A protein surface that mixes greasy and polar side chains sets a binder two tasks at once: to cover the hydrocarbon, and to give any polar group it buries a partner in place of water. This site on an anti-sigma factor antagonist from Streptomycetaceae is such a surface, largely helical, with leucines and isoleucine lying among polar and charged residues.

The target sequence is: MSPMEQNLDVEVEIHDPSTAVVTIQGELDVDTATLLHHHLANQALHGRRHLVLDLSAVGFMDSSGLNVLIRATRETRATGGDLHLAAPTPQVAKLFDLTGLSLTTAVHEDVEAALTALKGAGTPT

The starting design, a 63-residue minibinder that meets the site with two helices, is: LIEMLKREIDGLRAEFVSLSEQVFATGSGREARRLYRQADKVIAKYLRADSRLKEAEAAAANQ

Co-folded model of the target and the binder:
């Protein structure tokens, strides 16, 4: 039995009927990015259009991991929702600056801040 | 120097975005792996240029 599959664990917590918090632990690379994308696609299938990705336990990310985040953001927005990122390490956050992801995708210090922003996104008054 | 490093960083960002768009168009396979290897090299260049920019900005602030 090998429950420690690859180098990535993905856990999903349903915050409300349209919003899920996806907690990611391990490394995002070419071998693991598909698993993350599969989990995110499954949330969309079940009606979650708003996603918070908790990156606090992500220790490594390469170009394939970055591309999955970019792809997931585009796909989530295509359904009328949004994707927010929470708690990246300083090293990961620097990569977001390279890609321009931080200019288009909201990056927060913690999950609670991201959830607050998502609830306000439809009515910014 | 600062201006040159900022232009280098802007060019690297544009290159990464271009590579990312090409990966989206290709999907998977041998071509996608090649594009990811190129993108990883762009990331490495960016990190070096950003470090140099921060050093140059710190040095200028000392004047």
């Amino acid at each position: 039995m090998s429950p420690m599959e690859q180098n990535l664990d993905v856990e999903v917590e349903i915050h409300d009927p349209s919003t899920a918090v996806v907690t990611i632990q391990g490394e995002l690379d070419v071998d693991t990015a598909t698993l993350l994308h599969h989990h995110l696609a499954n949330q969309a299938l079940h009606g979650r259009r708003h996603l918070v990705l908790d990156l606090s336990a992500v220790g490594f990310m390469d170009s394939s991991g970055l591309n999955v985040l970019i792809r997931a953001t585009r796909e989530t927005r295509a359904t009328g929702g949004d994707l927010h990122l929470a708690a990246p390490t300083p090293q990961v956050a620097k990569l977001f600056d390279l890609t321009g992801l931080s200019l288009t995708t909201a990056v927060h210090e913690d999950v609670e801040a991201a959830l607050t922003a998502l609830k306000g996104a439809g009515t910014p008054t | 120097l600062i201006e040159m490093l900022k232009r280098e960083i802007d060019g690297l960002r544009a290159e990464f975005v271009s590579l990312s768009e090409q990966v989206f168009a290709t999907g998977s396979g041998r071509e996608a792996r090649r594009l990811y290897r190129q993108a990883d090299k762009v990331i490495a260049k960016y990190l070096r240029a950003d470090s140099r920019l921060k050093e140059a900005e710190a040095a200028a602030a000392n004047q």

Every structure and every change in binding described here is predicted by computation, and none is measured. Each variant is made from, and compared with, the best design so far, called the parent.

The first variant combines R13Y and V23I in helix 1 with Y36F and D40I in helix 2. In the parent, R13 hydrogen-bonds to the backbone of target D97 and L98, and V23 grazes target N67. Y36 hydrogen-bonds to target S63 and N67, and D40 to target S63. Adding these replacements should make binding far weaker. No reliable bound arrangement emerges, so the new contacts are unknown. Removing several polar anchors together is a plausible cause, but no single replacement can be blamed.

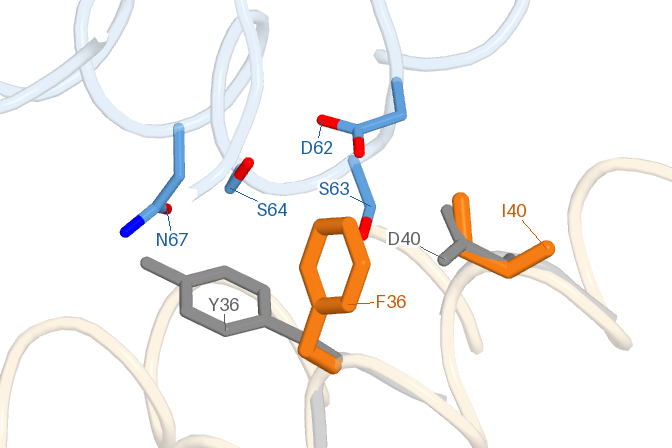
Y36F and D40I laid onto the parent's pose, with old side chains gray, new ones orange, and target D62, S63, S64 and N67 blue. These views use one predicted model apiece and draw its polar contacts as dashes; the description keeps to bonds found in a majority of the models.

K54R changes a helix 2 lysine that sits near the like charge of target K94. The predicted binding is about unchanged relative to the parent. Arginine is also positive and stays near that lysine, so any repulsion presumably remains.

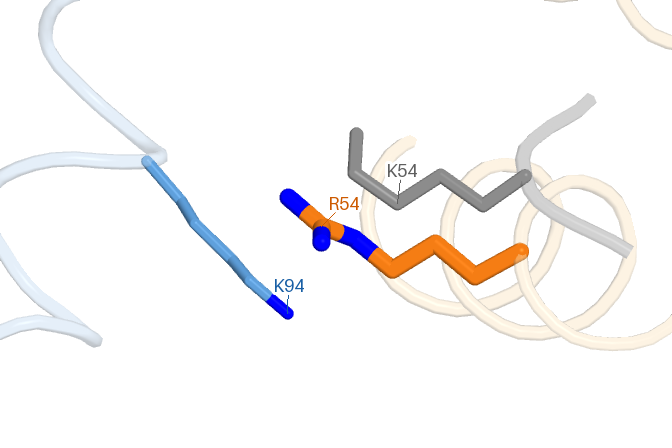
K54R beside target K94.

Next come R13S, E21W, V23Y and Y36S together. Binder R13, V23 and Y36 start with the contacts described above, while E21, in helix 1, forms a salt bridge with target R74. Carrying all four, the binder is expected to bind much like the parent. S13 keeps a hydrogen bond to the backbone of target L98, W21 finds no lasting contact, Y23 rests against target N67, and S36 retains the backbone hydrogen bond to target S63. Gains and losses may cancel, so each replacement need not be neutral alone.

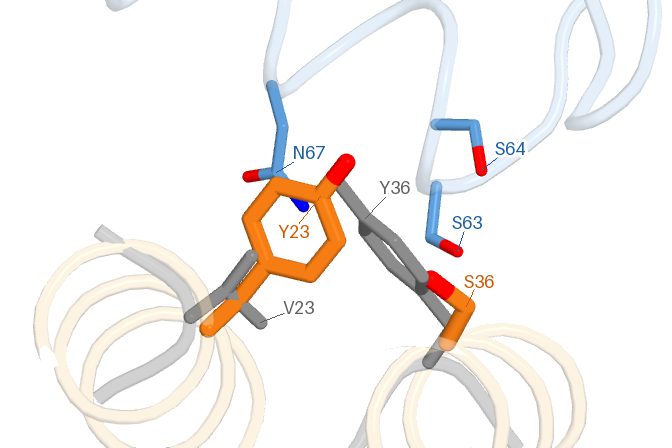
Y36S and V23Y with target S63, S64 and N67.

F16Y adds a hydroxyl to a helix 1 ring that lies against target L66 and T99. This should make little difference to binding. The tyrosine touches target S63, L98 and T99, and binder E21 loses its salt bridge. One set of contacts seems to be traded for another of similar worth.

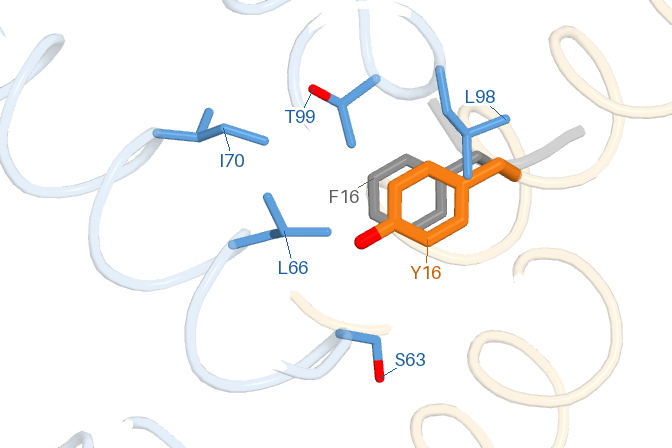
F16Y among target S63, L66, I70, L98 and T99.

Y46L replaces a helix 2 tyrosine that hydrogen-bonds to target D97 and leans on target L98. Predicted binding improves, and this variant becomes the parent. The leucine gives up the hydrogen bond but contacts both L98 and T99 of the target. Nearby packing adjusts: binder R13 reaches target T99, and binder D50 meets target L98 as binder I43 leaves it. A compact aliphatic group probably fits this patch better, and a hydrogen bond that competes with water can be cheap to lose.

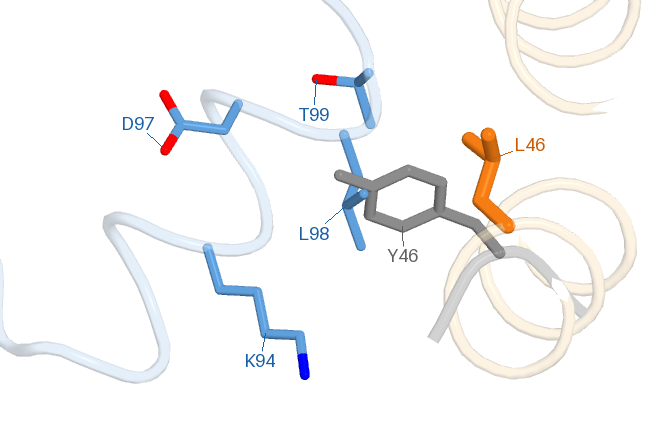
Y46L with target K94, D97, L98 and T99.

I43R puts a charge in helix 2 where isoleucine touches target S63 and L66. With it, the binder is predicted to bind worse than the parent. The arginine reaches target L95, but its surroundings are largely nonpolar, and they probably cannot repay the cost of stripping water from a charged group.

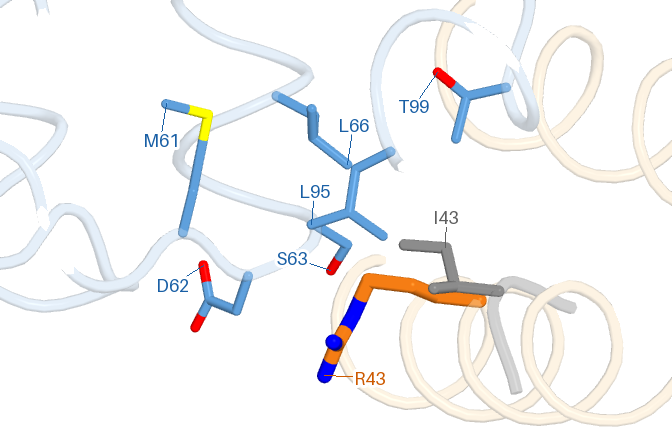
I43R near target D62, S63, L66, L95 and T99.

F24Y alters a helix 1 ring that lies against target R71 and R74. Adding the hydroxyl should leave binding about the same. The tyrosine keeps only the contact with target R71, which suggests that the ring's contact with R74 contributes little in this pose.

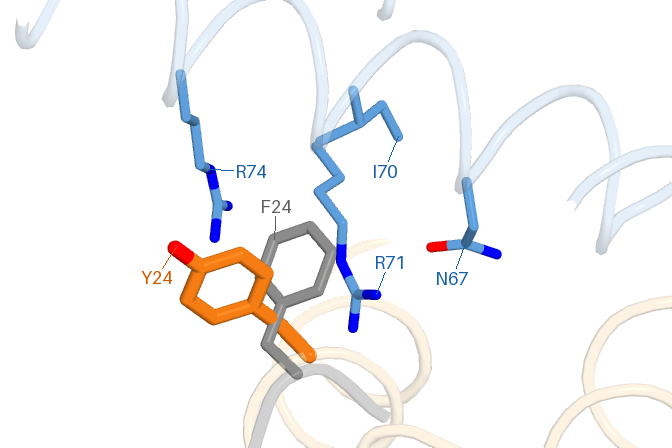
F24Y with target N67, I70, R71 and R74.

D40Y replaces the helix 2 aspartate that hydrogen-bonds to both the backbone and the side chain of target S63, close to the negative target D62. Computed binding is far weaker than the parent's. The tyrosine only brushes target S63, and binder L47 loses contact with target K94. Relieving the charge repulsion apparently cannot make up for putting a bulky ring where a small hydrogen-bonding group sat.

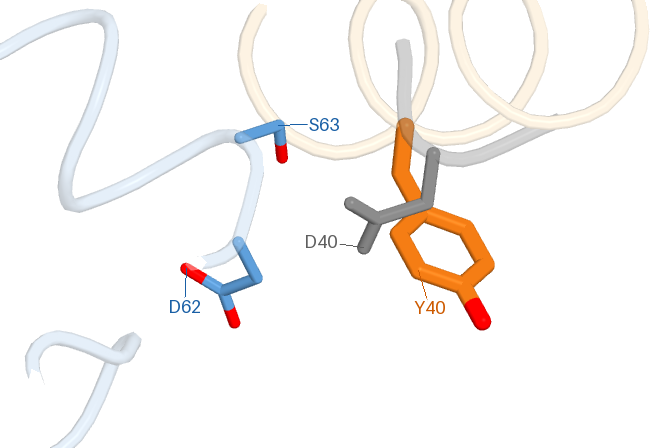
D40Y beside target D62 and S63.

F24D exchanges the ring lying against target R71 and R74 for a short acid. Carrying it, the binder is expected to bind like the parent. D24 forms a salt bridge with target R74 while binder E21 loses its own, so the arginine seems merely to change partners.

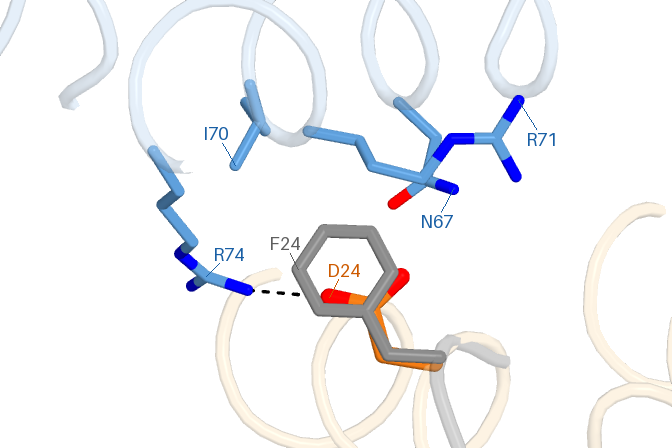
F24D with target N67, I70, R71 and R74.

R13Y now appears alone. The parent's arginine hydrogen-bonds to the backbone of target D97 and L98 and lies along target L98, T99 and G100. The replacement should weaken binding. Tyrosine keeps only the T99 contact, while binder F16 and L46 lose their contacts with target L66 and T99, respectively. The backbone hydrogen bonding probably steadies this end of the interface, a reading consistent with the earlier serine, which preserved part of it.

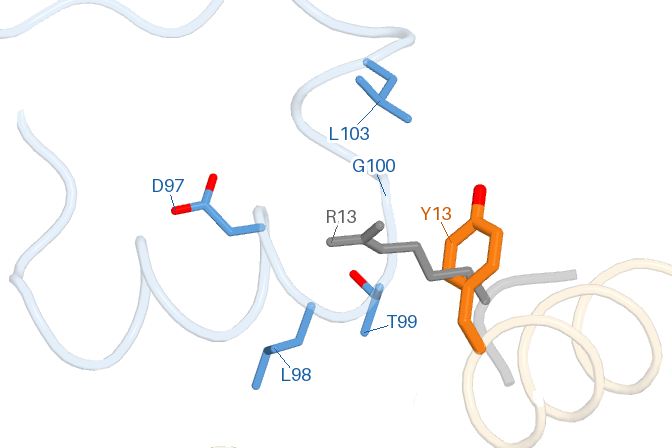
R13Y with target D97, L98, T99, G100 and L103.

Y36L replaces a helix 2 tyrosine that covers target S63, S64 and N67 and hydrogen-bonds to the last of these. The prediction is improved binding, and Y36L joins Y46L in the parent. Leucine keeps that packing and the backbone hydrogen bond to target S63, although target N67 loses its hydrogen bonds to both this position and binder S20. The contacts alone do not explain the gain; perhaps the smaller side chain is easier to accommodate.

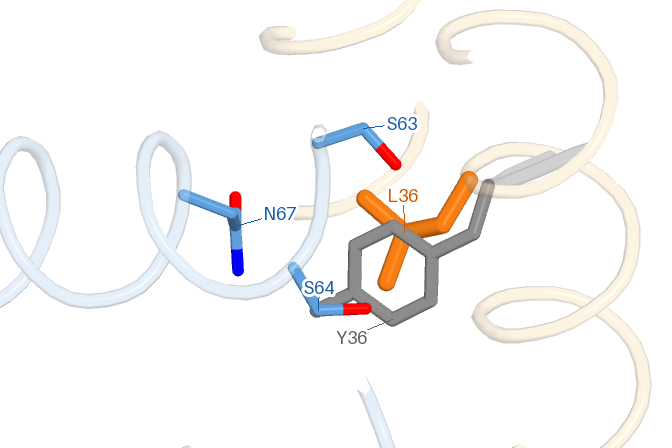
Y36L against target S63, S64 and N67.

A32E lengthens and charges a helix 2 alanine that has no consistent contact with the target. With this glutamate, the binder is predicted to bind about as well as the parent, which stays in place. Yet the pose shifts. E32 lies against target R71 and forms a salt bridge with target R74, near the like charge of target E75. Helix 1 gains contacts with target I70, G100 and L101, but gives up those with L66 and R71, as well as the salt bridge from binder E21. These exchanges appear to balance.

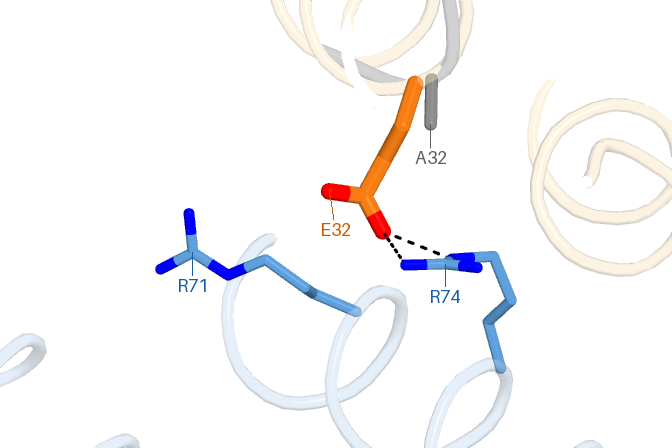
A32E with target R71 and R74, the old binder laid onto the new pose.

The next variant combines A32E with S20V in helix 1 and A39S and I43F in helix 2. In the parent, A32 has no steady partner, S20 grazes target N67 and I70, A39 grazes target S63, and I43 rests on that same serine. Together the replacements should tighten binding, and all four are carried forward.

The pose shifts here too. V20 nestles against target I70, L101 and T104, and F43 against target S63, L66, L95 and T99. E32 forms salt bridges with target R71 and R74, while S39 only brushes target N67. Fuller burial of the target's nonpolar surface is a likely reason for the gain. A32E was not enough alone, but how the four share the credit is unknown.

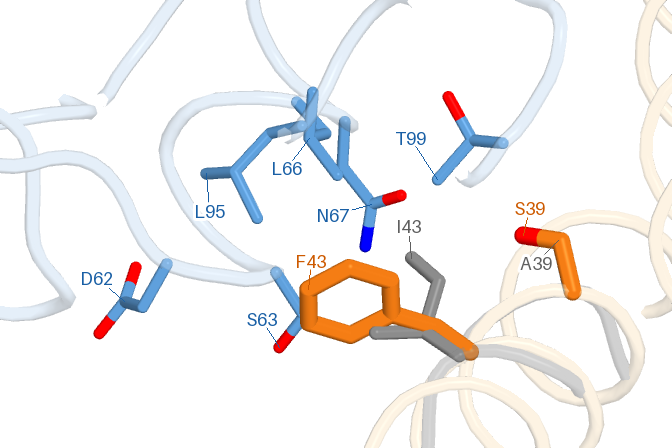
I43F and A39S with target S63, L66, N67, L95 and T99, the old binder laid onto the new pose.

S39Q extends the helix 2 serine that lightly touches target N67. Predicted binding is weakened relative to the parent. The glutamine hydrogen-bonds to that asparagine, and some earlier contacts return, including the salt bridge from binder E21. However, binder V17, V20 and V23 lose contact with target G100, T104 and I70, respectively. The added polar contacts seem to cost more in helix 1 packing than they return.

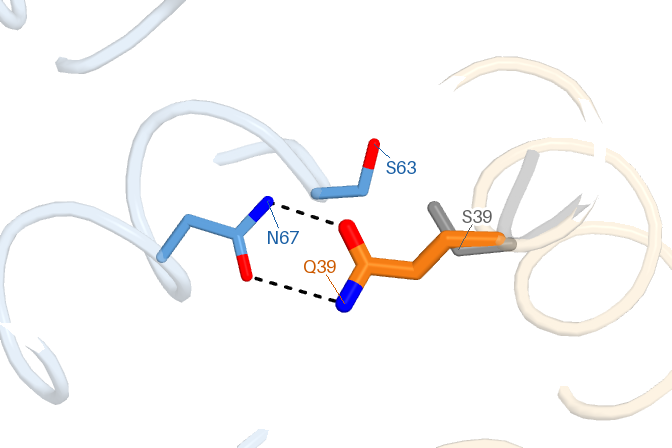
S39Q with target S63 and N67, the old binder laid onto the new pose.

V23M replaces a helix 1 valine that touches target I70 and makes a backbone hydrogen bond to target R74. Carrying methionine, the binder is expected to bind worse than the parent. Both contacts survive, but binder L36 loses touch with target I70. The longer chain may disturb its neighbors in this pose, though size is no general bar, since a variant containing V23Y was tolerated before the shift.

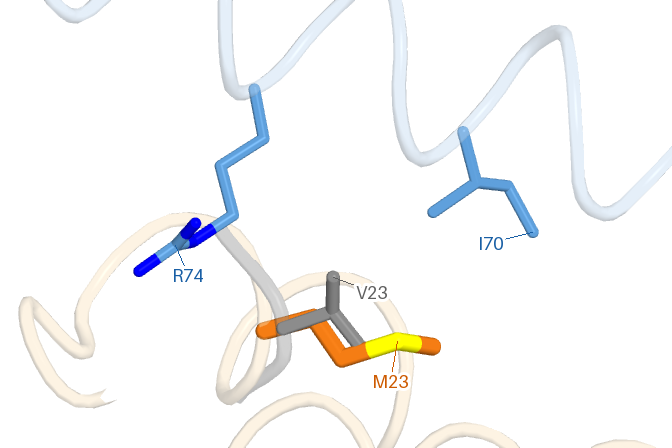
V23M beside target I70 and R74.

D50N removes the charge from a helix 2 residue resting on target L98. This should leave binding much as it is. Asparagine has nearly the same shape and makes the same contact, so the charge appears dispensable here.

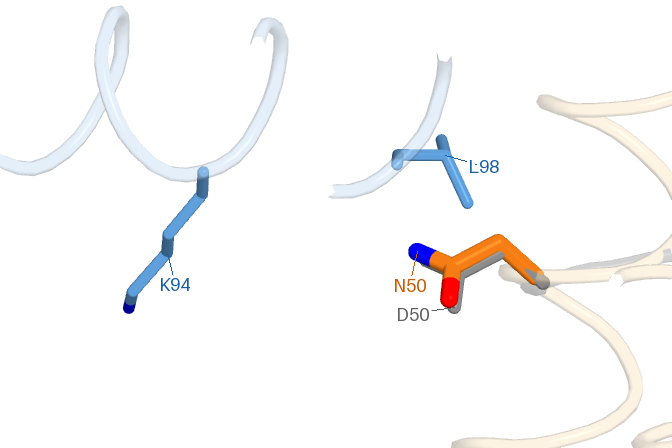
D50N with target K94 and L98.

L47M changes a helix 2 leucine that now only skims target L95 and L98. Computed binding is essentially unchanged. Methionine touches the same pair just as lightly, as might be expected at the rim of an interface.

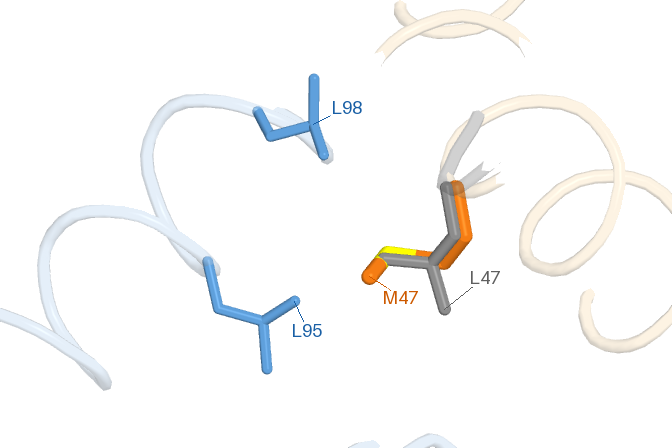
L47M near target L95 and L98.

D40S shortens the helix 2 aspartate, which in the current pose hydrogen-bonds to target N67. With serine there, the binder is predicted to bind like the parent. S40 keeps the hydrogen bond, binder S39 gains one to the same asparagine, and binder F43 reaches target D62. A small polar group seems sufficient, in contrast to the tyrosine tried in the earlier pose.

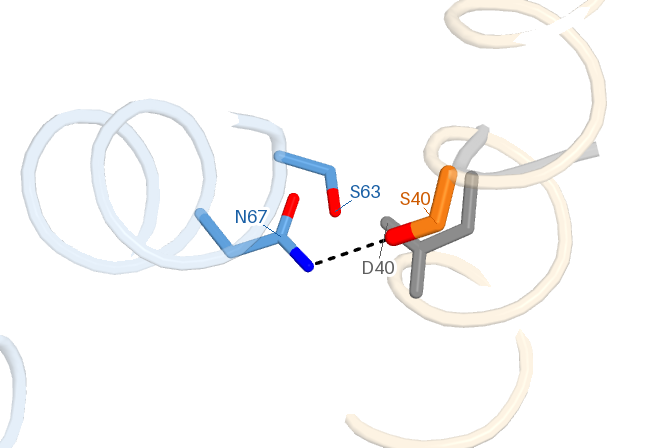
D40S with target S63 and N67.

The best design overall carries S20V, A32E, Y36L, A39S, I43F and Y46L. It is predicted to bind far better than the starting design, and its interface is modelled with confidence.

Its sequence is: LIEMLKREIDGLRAEFVSLVEQVFATGSGREERRLLRQSDKVFAKLLRADSRLKEAEAAAANQ

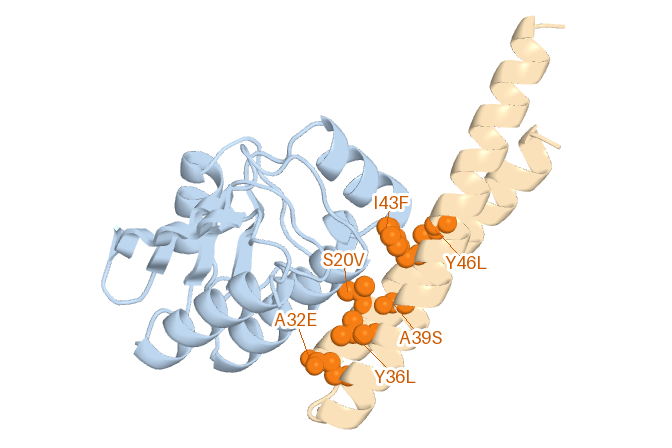
The final complex, with the target pale blue, the binder pale orange, and side chains that differ from the start as orange spheres.

For this target, the predictions favor a nonpolar center with polar anchors around it. On binder helix 1, V20, V23 and F24 gather around target I70, while F16 and V17 cover target T99 and G100. On helix 2, F43 spans target L66 and L95, and leucine is preferred to tyrosine at positions 36 and 46. Those two leucines are the only gains isolated by single replacements; V20 and F43 are supported only as part of a group.

At one end of the interface, the predictions favor a side chain at binder position 13 that can hydrogen-bond to the target backbone around L98, as arginine does. At the other, binder E32 pairs with target R71 and R74, though it brings no predicted gain alone. Position 40 suits a small hydrogen-bonding residue, and positions 47, 50 and 54 tolerate conservative changes. The binder replacements to avoid are tyrosine at 13 or 40, arginine at 43 and, in the final pose, methionine at 23 or glutamine at 39. A new hydrogen bond or salt bridge to this target is best judged alongside the packing that changes with it.